Substitutions in a nanobody against a bacterial HIT domain-containing protein

An arginine, long and positively charged, stood out from a helix at this site on the target, a bacterial HIT domain-containing protein. Around it lay small hydrophobic side chains, a few acidic ones and stretches of loop backbone.

Target sequence: MSYDVNNIFARILRQEIPCNKVFEDDKVLAFHDVHPKAPIHILIIPKGAYINFHDFHQHAEPETIIHLYKKVADIAEQFNLQQSGYRLITNCGVDGGQEVPHYHIHLVGGDKLGTAVGK

Starting nanobody: QVQLVESGGGLVQAGGSLRLSCAASGRTDRVVVVGWFRQAPGKERESVAAIYTGSDYTHYADSVKGRFTISRDNSKNTVYLQMNSLKPEDTAVYYCAASNLVGSFGVSSFAYWGQGTQVTVSS

Modelled complex:
Amino acid sequence: MSYDVNNIFARILRQEIPCNKVFEDDKVLAFHDVHPKAPIHILIIPKGAYINFHDFHQHAEPETIIHLYKKVADIAEQFNLQQSGYRLITNCGVDGGQEVPHYHIHLVGGDKLGTAVGK
Amino acid sequence: QVQLVESGGGLVQAGGSLRLSCAASGRTDRVVVVGWFRQAPGKERESVAAIYTGSDYTHYADSVKGRFTISRDNSKNTVYLQMNSLKPEDTAVYYCAASNLVGSFGVSSFAYWGQGTQVTVSS
Repeated sequence: MSYDVNNIFARILRQEIPCNKVFEDDKVLAFHDVHPKAPIHILIIPKGAYINFHDFHQHAEPETIIHLYKKVADIAEQFNLQQSGYRLITNCGVDGGQEVPHYHIHLVGGDKLGTAVGK
Repeated sequence: QVQLVESGGGLVQAGGSLRLSCAASGRTDRVVVVGWFRQAPGKERESVAAIYTGSDYTHYADSVKGRFTISRDNSKNTVYLQMNSLKPEDTAVYYCAASNLVGSFGVSSFAYWGQGTQVTVSS
């Protein structure tokens, strides 16, 4: 299991491809999804080279894990989602529908969301 | 933990060349980028060059482009810095550093550091 440094999120982190940035610090980048599924659809990623949730859980320092999830909450508050609600989604592997092999969390909200898993 | 050991520093006349080596050992499986940095007396440590472990992507500081070349030998877990057309302003301690962070080549992004090797370029 090796991290592919040429994936599109790695290219965004290297600023080879632009993004519509929401937040950035030394460990985290967040930006708007270009194909949003709701009025608010933000991708939140660690800058470390982690493939998916499982890889991140197993290899990131505890402080990095805490920092990422605190930033998810901060961003949800920035968009006033704490009252109306939101969904956090991370896809892992083929059955989970993961298309980019860099760990990311979808923050989705701003309207009523449908059933969590398919029709 | 990752251990990094630099070698190849020394004294050279302006216009000359040196090749630095950085041998990596320990838990290198999570390292995605290795970089060279330098620090001249009284100056802050600055990025020189970096290379990803899984691609041909390289990064160079403007001051060294065209003169320095970073490369790797994955079979030896070693990264090289070929320094050509050396100038007195290249005089510094050169450090090897490693990181698992993508997209940043600044000092604060690198978690593992070697002890440094002195390069002195005489006029």

Every structure and binding effect here was computed rather than measured. Numbering runs sequentially along each chain, without an antibody scheme. Each variant was built on and compared with the baseline, meaning the best design up to that point.

1. The first variant combined p.Arg30Asn in CDR1 with p.Leu101Phe in CDR3. Binder Arg30 had formed a salt bridge with target Asp55, hydrogen-bonded to the Ala49 backbone and rested against His59, while Leu101 lay against target Lys47. Our calculations indicated that the pair strongly disfavored complex formation, and it was dropped. No reliable pose emerged. Asparagine lacks arginine's reach and charge, so the salt bridge was presumably lost, although the phenylalanine may also have hurt.

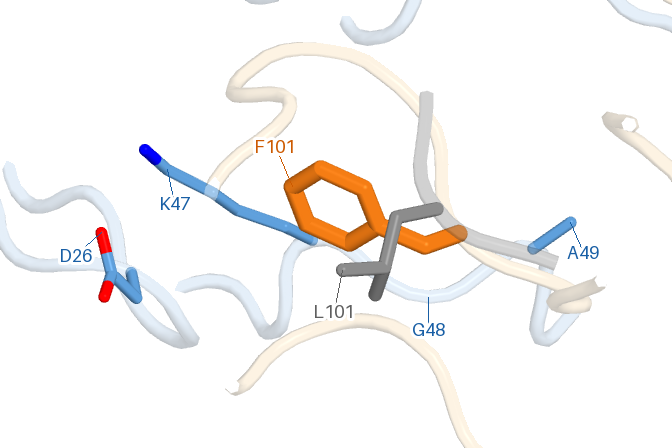
Close-up of p.Leu101Phe near target Asp26, Lys47, Gly48 and Ala49, with the old side chain gray, the new one orange and target residues blue. The close-ups each come from a single predicted structure, whose polar contacts are dashed; only those that persist from model to model count as bonds in the text.

2. Next came p.Gly54Leu in CDR2 and p.Leu101Tyr. Binder Gly54 had only grazed target Val5, and Leu101 had leaned on Lys47. Predicted affinity turned out far lower, so the baseline stayed. The model could not place this binder with confidence. Both substitutions added bulk, making crowding a plausible but unconfirmed cause.

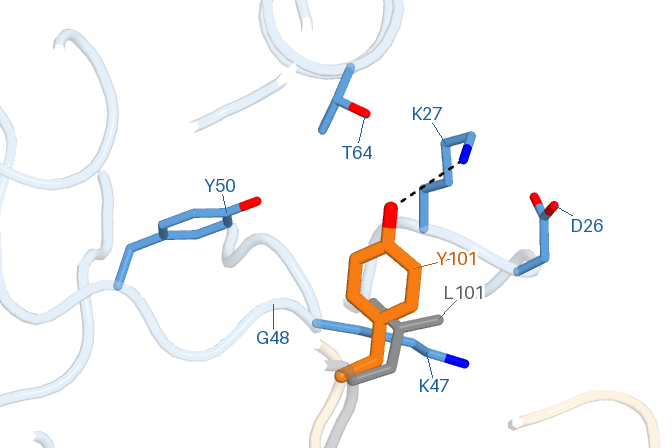
Close-up of p.Leu101Tyr with target Asp26, Lys47, Gly48 and Tyr50.

3. This variant carried p.Tyr52Lys in CDR2 and p.Asn100Leu in CDR3. Binder Tyr52 had covered target Val5 and Arg14, while Asn100 hydrogen-bonded to Tyr50 and paired its backbone with that of Ala49. From what the model said, the pair likely diminished binding severely, and it was discarded. With no trustworthy pose, I could only infer that lysine was repelled by Arg14, that leucine missed the polar bond to Tyr50, or both.

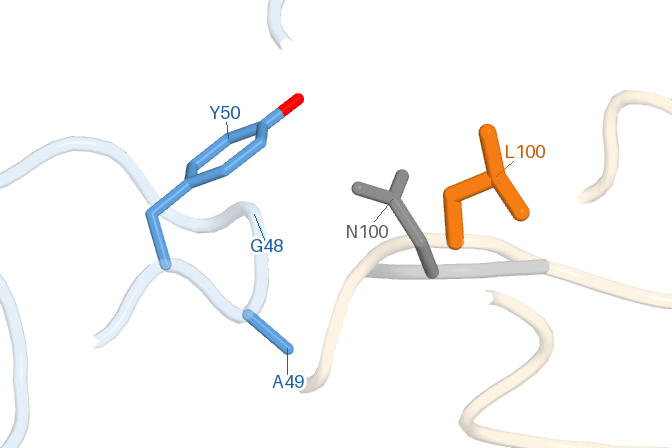
Close-up of p.Asn100Leu, laid onto the earlier design's pose, with target Gly48, Ala49 and Tyr50.

4. Both p.Leu101Gln and p.Gly103Tyr fell in CDR3, where Leu101 had contacted target Lys47 and Gly103 had brushed Leu13 and Arg14. Together they were a large predicted loss for binding and were not kept. The binder's placement became uncertain. Glutamine may have matched the hydrocarbon stem of Lys47 poorly, and a ring may not have fitted beside the target helix.

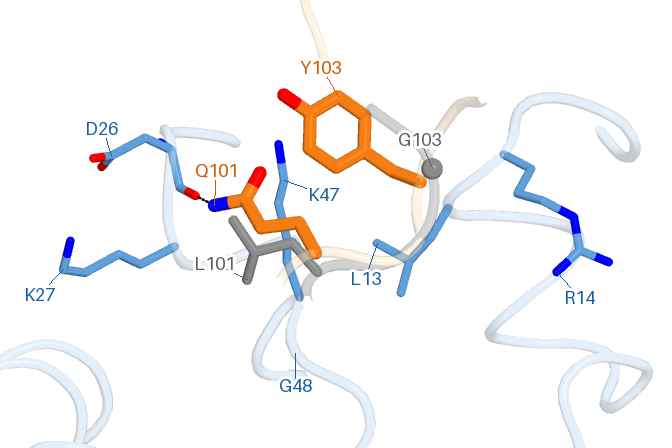
Close-up of p.Gly103Tyr and p.Leu101Gln with target Leu13, Arg14, Asp26 and Lys47.

5. With p.Arg30Leu and p.Gly103Asp, the binder exchanged the arginine that engaged target Ala49, Asp55 and His59, and the glycine skimming Leu13 and Arg14. The model suggested that this rendered it much less potent than the baseline, which stood. No dependable complex was obtained. Leucine cannot form a salt bridge, and aspartate, despite the nearby Arg14, may have been awkward next to Leu13.

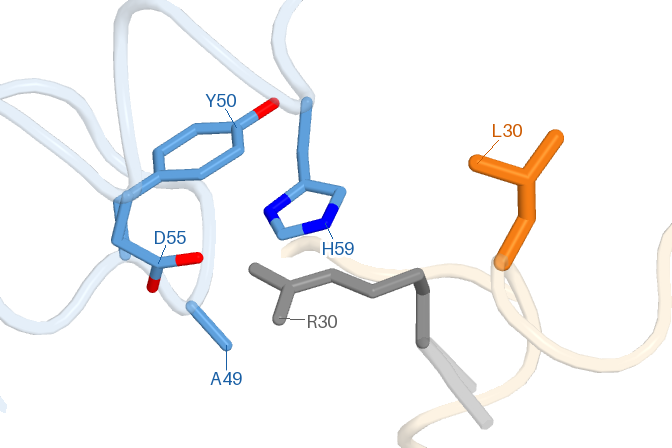
Close-up of p.Arg30Leu with target Ala49, Tyr50, Asp55 and His59.

6. Two CDR2 tyrosines were replaced through p.Tyr52Lys and p.Tyr57Asn. Both had lain against target Arg14, and Tyr52 also against Val5. Our calculations indicated that complex formation was heavily disfavored, so this pair was set aside. There was no credible pose to inspect. Removing both rings while placing a positive charge near Arg14 could have explained the result.

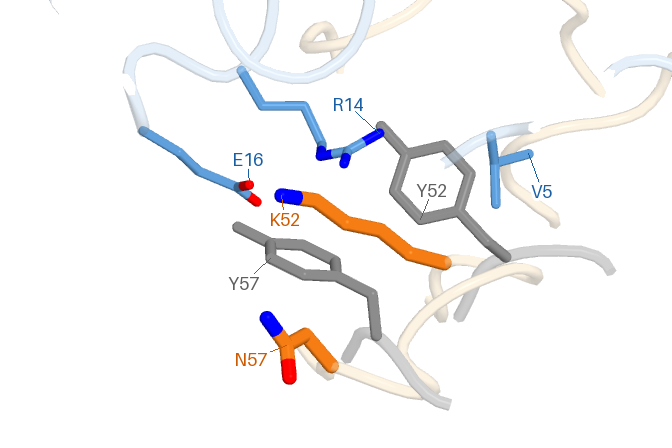
Close-up of p.Tyr52Lys and p.Tyr57Asn with target Val5, Arg14 and Glu16.

7. The neighboring substitutions p.Asn100Tyr and p.Leu101Thr altered the CDR3 stretch that hydrogen-bonded to target Ala49 and Tyr50 and rested on Lys47. Computed affinity came out much lower, leaving the baseline unchanged. The model found no convincing arrangement. Backbone pairing requires a close approach, which tyrosine may have obstructed, and threonine offered less hydrophobic surface than leucine.

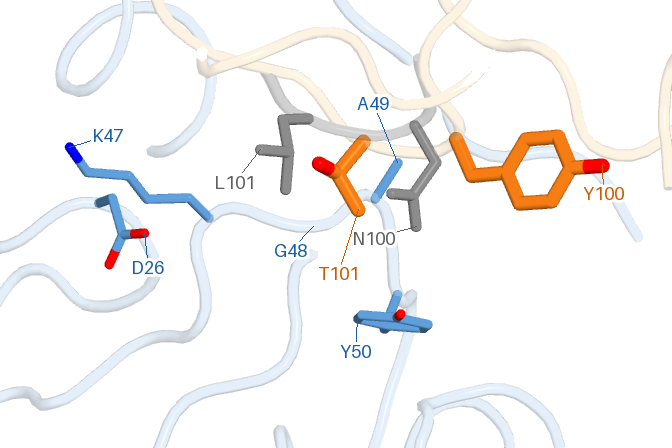
Close-up of p.Asn100Tyr and p.Leu101Thr, laid onto the earlier design's pose, with target Lys47, Gly48, Ala49 and Tyr50.

8. This variant joined p.Ser55Gly in CDR2 to p.Phe105Tyr in CDR3. Binder Ser55 had lightly touched target Val5 and Asn6, and Phe105 had no steady contact. According to the model, the pair likely enhanced binding, and it became the baseline. Gly55 kept the light contacts, Tyr105 just reached target Arg14, and binder Val102 lost its packing with Ala49. These changes did not explain the gain, though glycine may have eased the CDR2 turn.

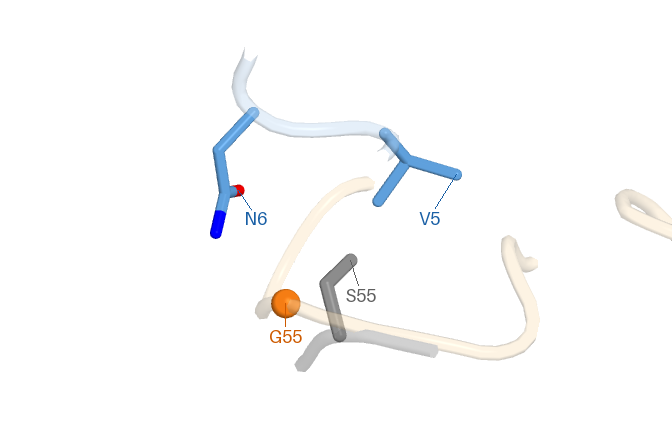
Close-up of p.Ser55Gly with target Val5 and Asn6.

9. Next were p.Tyr52Asp and p.Tyr57Asn. In the current baseline, binder Tyr52 lay against target Arg14, while Tyr57 contacted Val5, Arg14 and Glu16 and hydrogen-bonded to Asn6. The pair was a predicted gain for binding and was carried forward. Asp52 stayed against Arg14, Asn57 hydrogen-bonded to Glu16, and binder Val32 left target Ala49. Variant 6 had also contained Asn57, so the contrast suggested that negative charge at 52 suited Arg14 better than positive charge. However, the backgrounds differed, and no salt bridge was seen.

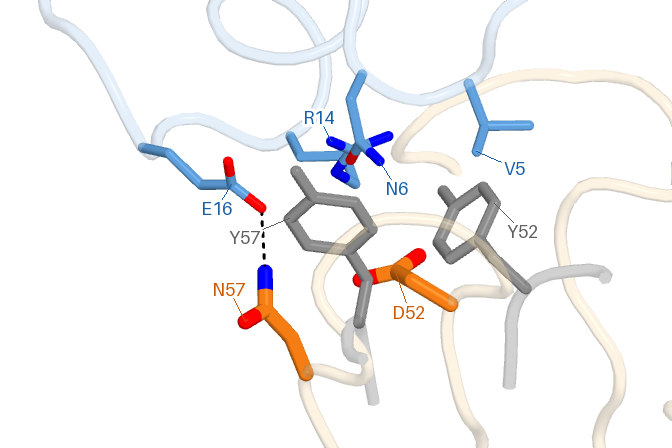
Close-up of p.Tyr57Asn and p.Tyr52Asp with target Val5, Asn6, Arg14 and Glu16.

10. Here p.Asp52Glu lengthened the side chain beside target Arg14, and p.Asn100Leu replaced the residue bonded to Ala49 and Tyr50. The prediction was a far less potent binder than the baseline, and neither substitution was retained. No pose could be trusted. Glutamate preserved the charge, so my suspicion fell on Leu100, shared with variant 3, although the extra length at 52 could also have mattered.

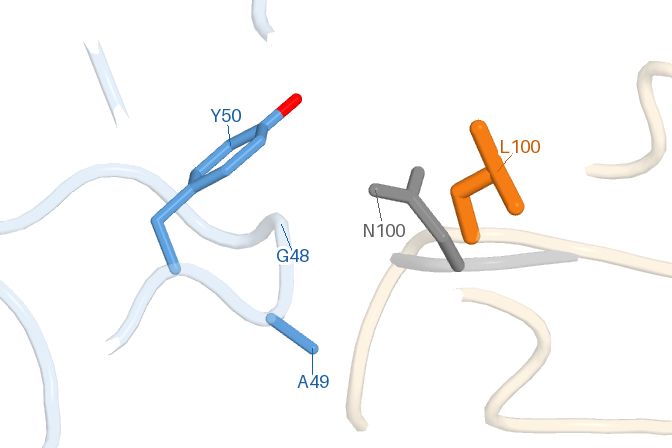
Close-up of p.Asn100Leu with target Gly48, Ala49 and Tyr50.

11. The substitutions p.Asn57Ser and p.Ser109Asn changed the binder's hydrogen-bond partner for target Glu16 and a CDR3 serine without steady contact. Our calculations indicated that they were roughly neutral toward complex formation, and the baseline was kept. Ser57 only grazed Glu16, and Asn109 only grazed target Asp26. The Glu16 bond therefore seemed dispensable, unless the second substitution compensated.

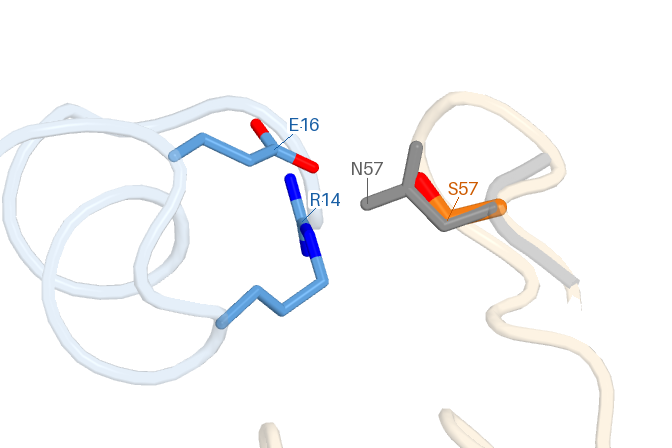
Close-up of p.Asn57Ser with target Arg14 and Glu16.

12. This variant paired p.Asp52Leu with the reversion p.Gly55Ser. Binder Asp52 had sat against target Arg14, and the Gly55 backbone by then hydrogen-bonded to Asn6. Modelled affinity turned out far lower, and the pair was rejected. Leu52 still contacted Arg14, whereas Ser55 merely brushed Val5 and Asn6. Binder Val32 gained packing with target Val5 and Ala49, and Val102 with Ala49. That extra packing apparently could not offset losing the charge, the backbone bond or both.

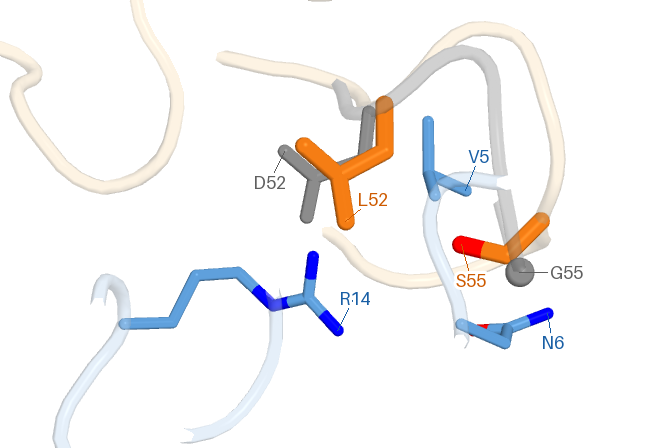
Close-up of p.Gly55Ser and p.Asp52Leu, with the old binder laid onto the new pose, beside target Val5, Asn6 and Arg14.

13. Then came p.Val34Phe in CDR1 and p.Gly54Ala. Binder Val34 had no steady target contact, and the Gly54 backbone hydrogen-bonded to target Arg14. From what the model said, the pair likely improved binding, and it became the baseline. Ala54 traded that bond for packing against Val5, and binder Arg30 gained a hydrogen bond to the target's Met1 backbone. A methyl group plausibly suited the small hydrophobic Val5. Phe34 made no steady contact either, but could have helped by supporting the loops.

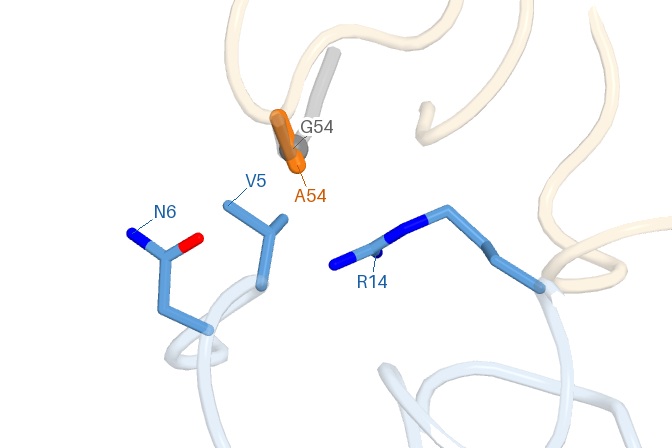
Close-up of p.Gly54Ala with target Val5, Asn6 and Arg14.

14. In CDR3, p.Leu101Val accompanied p.Val102Asp. Leu101 had rested on target Lys47, while Val102 nestled among Tyr3, Ala10 and Leu13 and paired its backbone with that of Lys47. The combination was a major predicted loss for binding and went no further. The model settled on no reliable complex. Burying a carboxylate in that hydrophobic patch was probably costly, and shortening residue 101 may have added to the cost.

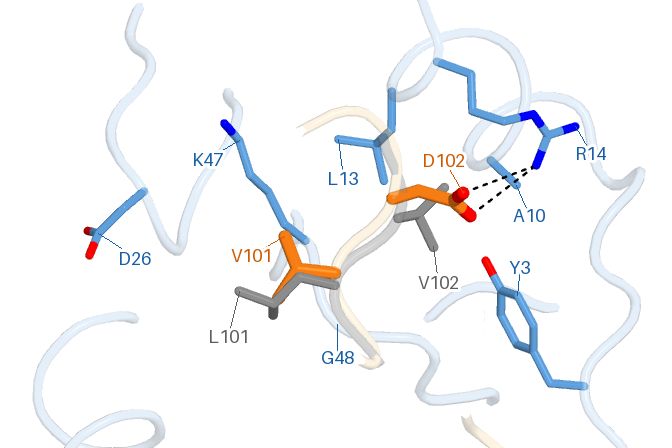
Close-up of p.Val102Asp and p.Leu101Val with target Tyr3, Ala10, Leu13 and Lys47.

15. With p.Ala54Met and p.Asn100Tyr, larger side chains replaced the alanine against target Val5 and the asparagine bonded to Ala49 and Tyr50. The model suggested a much less potent binder than the baseline, which remained in place. The pose was again unresolved. Either position could have been overfilled, consistent with variants 2 and 7.

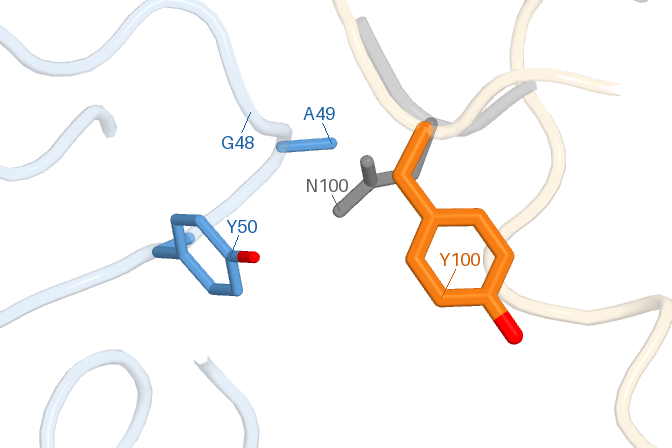
Close-up of p.Asn100Tyr with target Gly48, Ala49 and Tyr50.

16. This variant combined p.Thr53Tyr in CDR2 with p.Gly103Gln. Binder Thr53 had just reached target Val5, and Gly103 had skimmed Leu13 and Arg14. Our calculations indicated that the pair sharply disfavored complex formation, and it was dropped. Tyr53 hydrogen-bonded to the target's Met1 and Tyr3 backbones and lay against Met1 and Val5, while Gln103 brushed Leu13, Arg14 and Lys47. The pose shifted: binder Asp52 left Arg14 and joined Asp56 against Val5, Val32 left Tyr3, and Arg30 exchanged its Met1 bond for contact with His59. The added bulk seemed to have pushed the binder out of register.

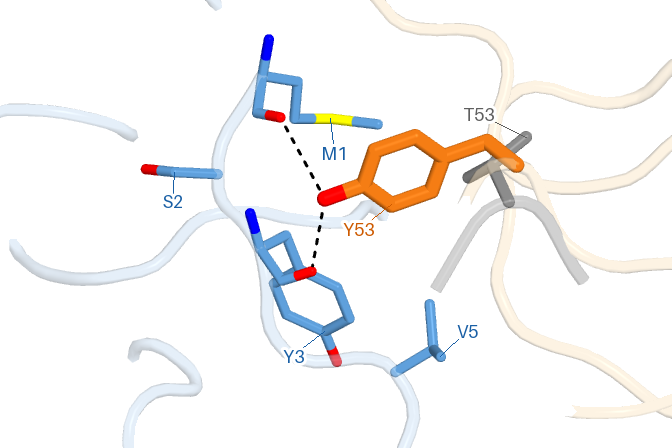
Close-up of p.Thr53Tyr, with the old binder laid onto the new pose, beside target Met1, Ser2, Tyr3 and Val5.

17. The substitutions p.Thr53Ile and p.Ala54Gln changed two binder residues facing target Val5, which Thr53 had grazed and Ala54 had pressed against. Predicted affinity turned out much lower, so the baseline held. Both new residues contacted Val5, and Gln54 also reached Arg14. Binder Arg30 lost its Met1 bond but packed and hydrogen-bonded with target His59, Val32 left Tyr3, and Val102 regained Ala49. As in variant 16, a bulkier CDR2 may have disturbed CDR1's fit against the target's N-terminus.

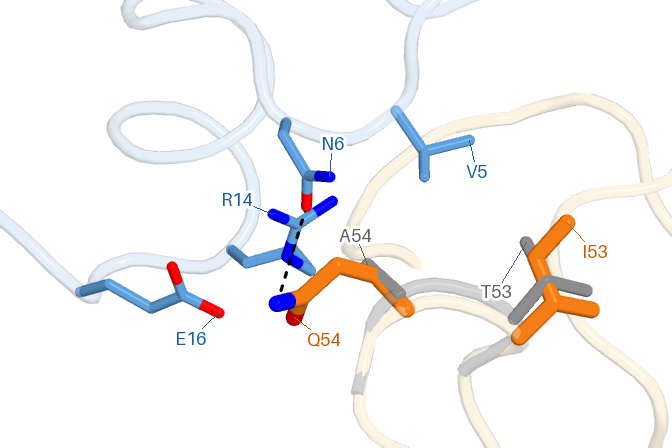
Close-up of p.Ala54Gln and p.Thr53Ile with target Val5, Asn6, Arg14 and Glu16.

The best design overall was variant 13, carrying p.Val34Phe, p.Tyr52Asp, p.Gly54Ala, p.Ser55Gly, p.Tyr57Asn and p.Phe105Tyr. It was predicted to bind far better than the starting nanobody, with a confidently modelled interface.

Final sequence: QVQLVESGGGLVQAGGSLRLSCAASGRTDRVVVFGWFRQAPGKERESVAAIDTAGDNTHYADSVKGRFTISRDNSKNTVYLQMNSLKPEDTAVYYCAASNLVGSYGVSSFAYWGQGTQVTVSS

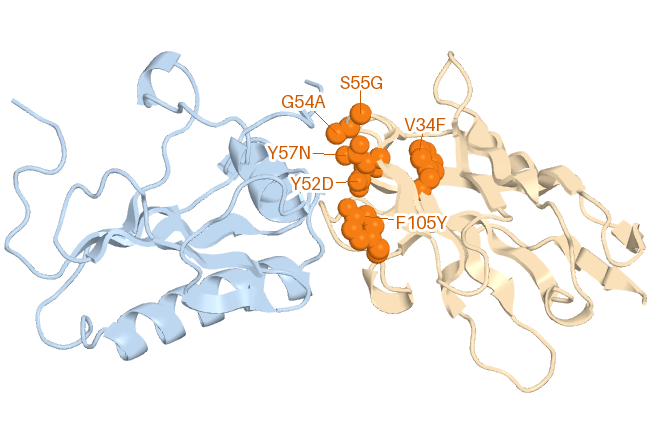
The whole final complex, with the target pale blue, the binder pale orange and side chains that differ from the start as orange spheres.

Because substitutions always came in pairs, the preferences at single positions remained inferences. The predictions favored keeping the CDR3 core: polar Asn100 bonded to target Ala49 and Tyr50, aliphatic Leu101 against Lys47, and hydrophobic Val102 among Tyr3, Ala10 and Leu13, its backbone paired with Lys47. In CDR1 they favored a long, positive Arg30, which formed a salt bridge with target Asp55, bonded to the Met1 and Ala49 backbones and rested on Ile51, with Val32 against Tyr3. In CDR2 they favored compact residues: acidic Asp52 beside target Arg14, Ala54 against Val5, and glycine at 55, while 57 appeared to accept either asparagine or serine. They argued against lysine near Arg14, charge at binder position 102, replacing Arg30, Asn100 or Leu101, and adding bulk at 53, 103 or beyond alanine at 54, even where that created new contacts.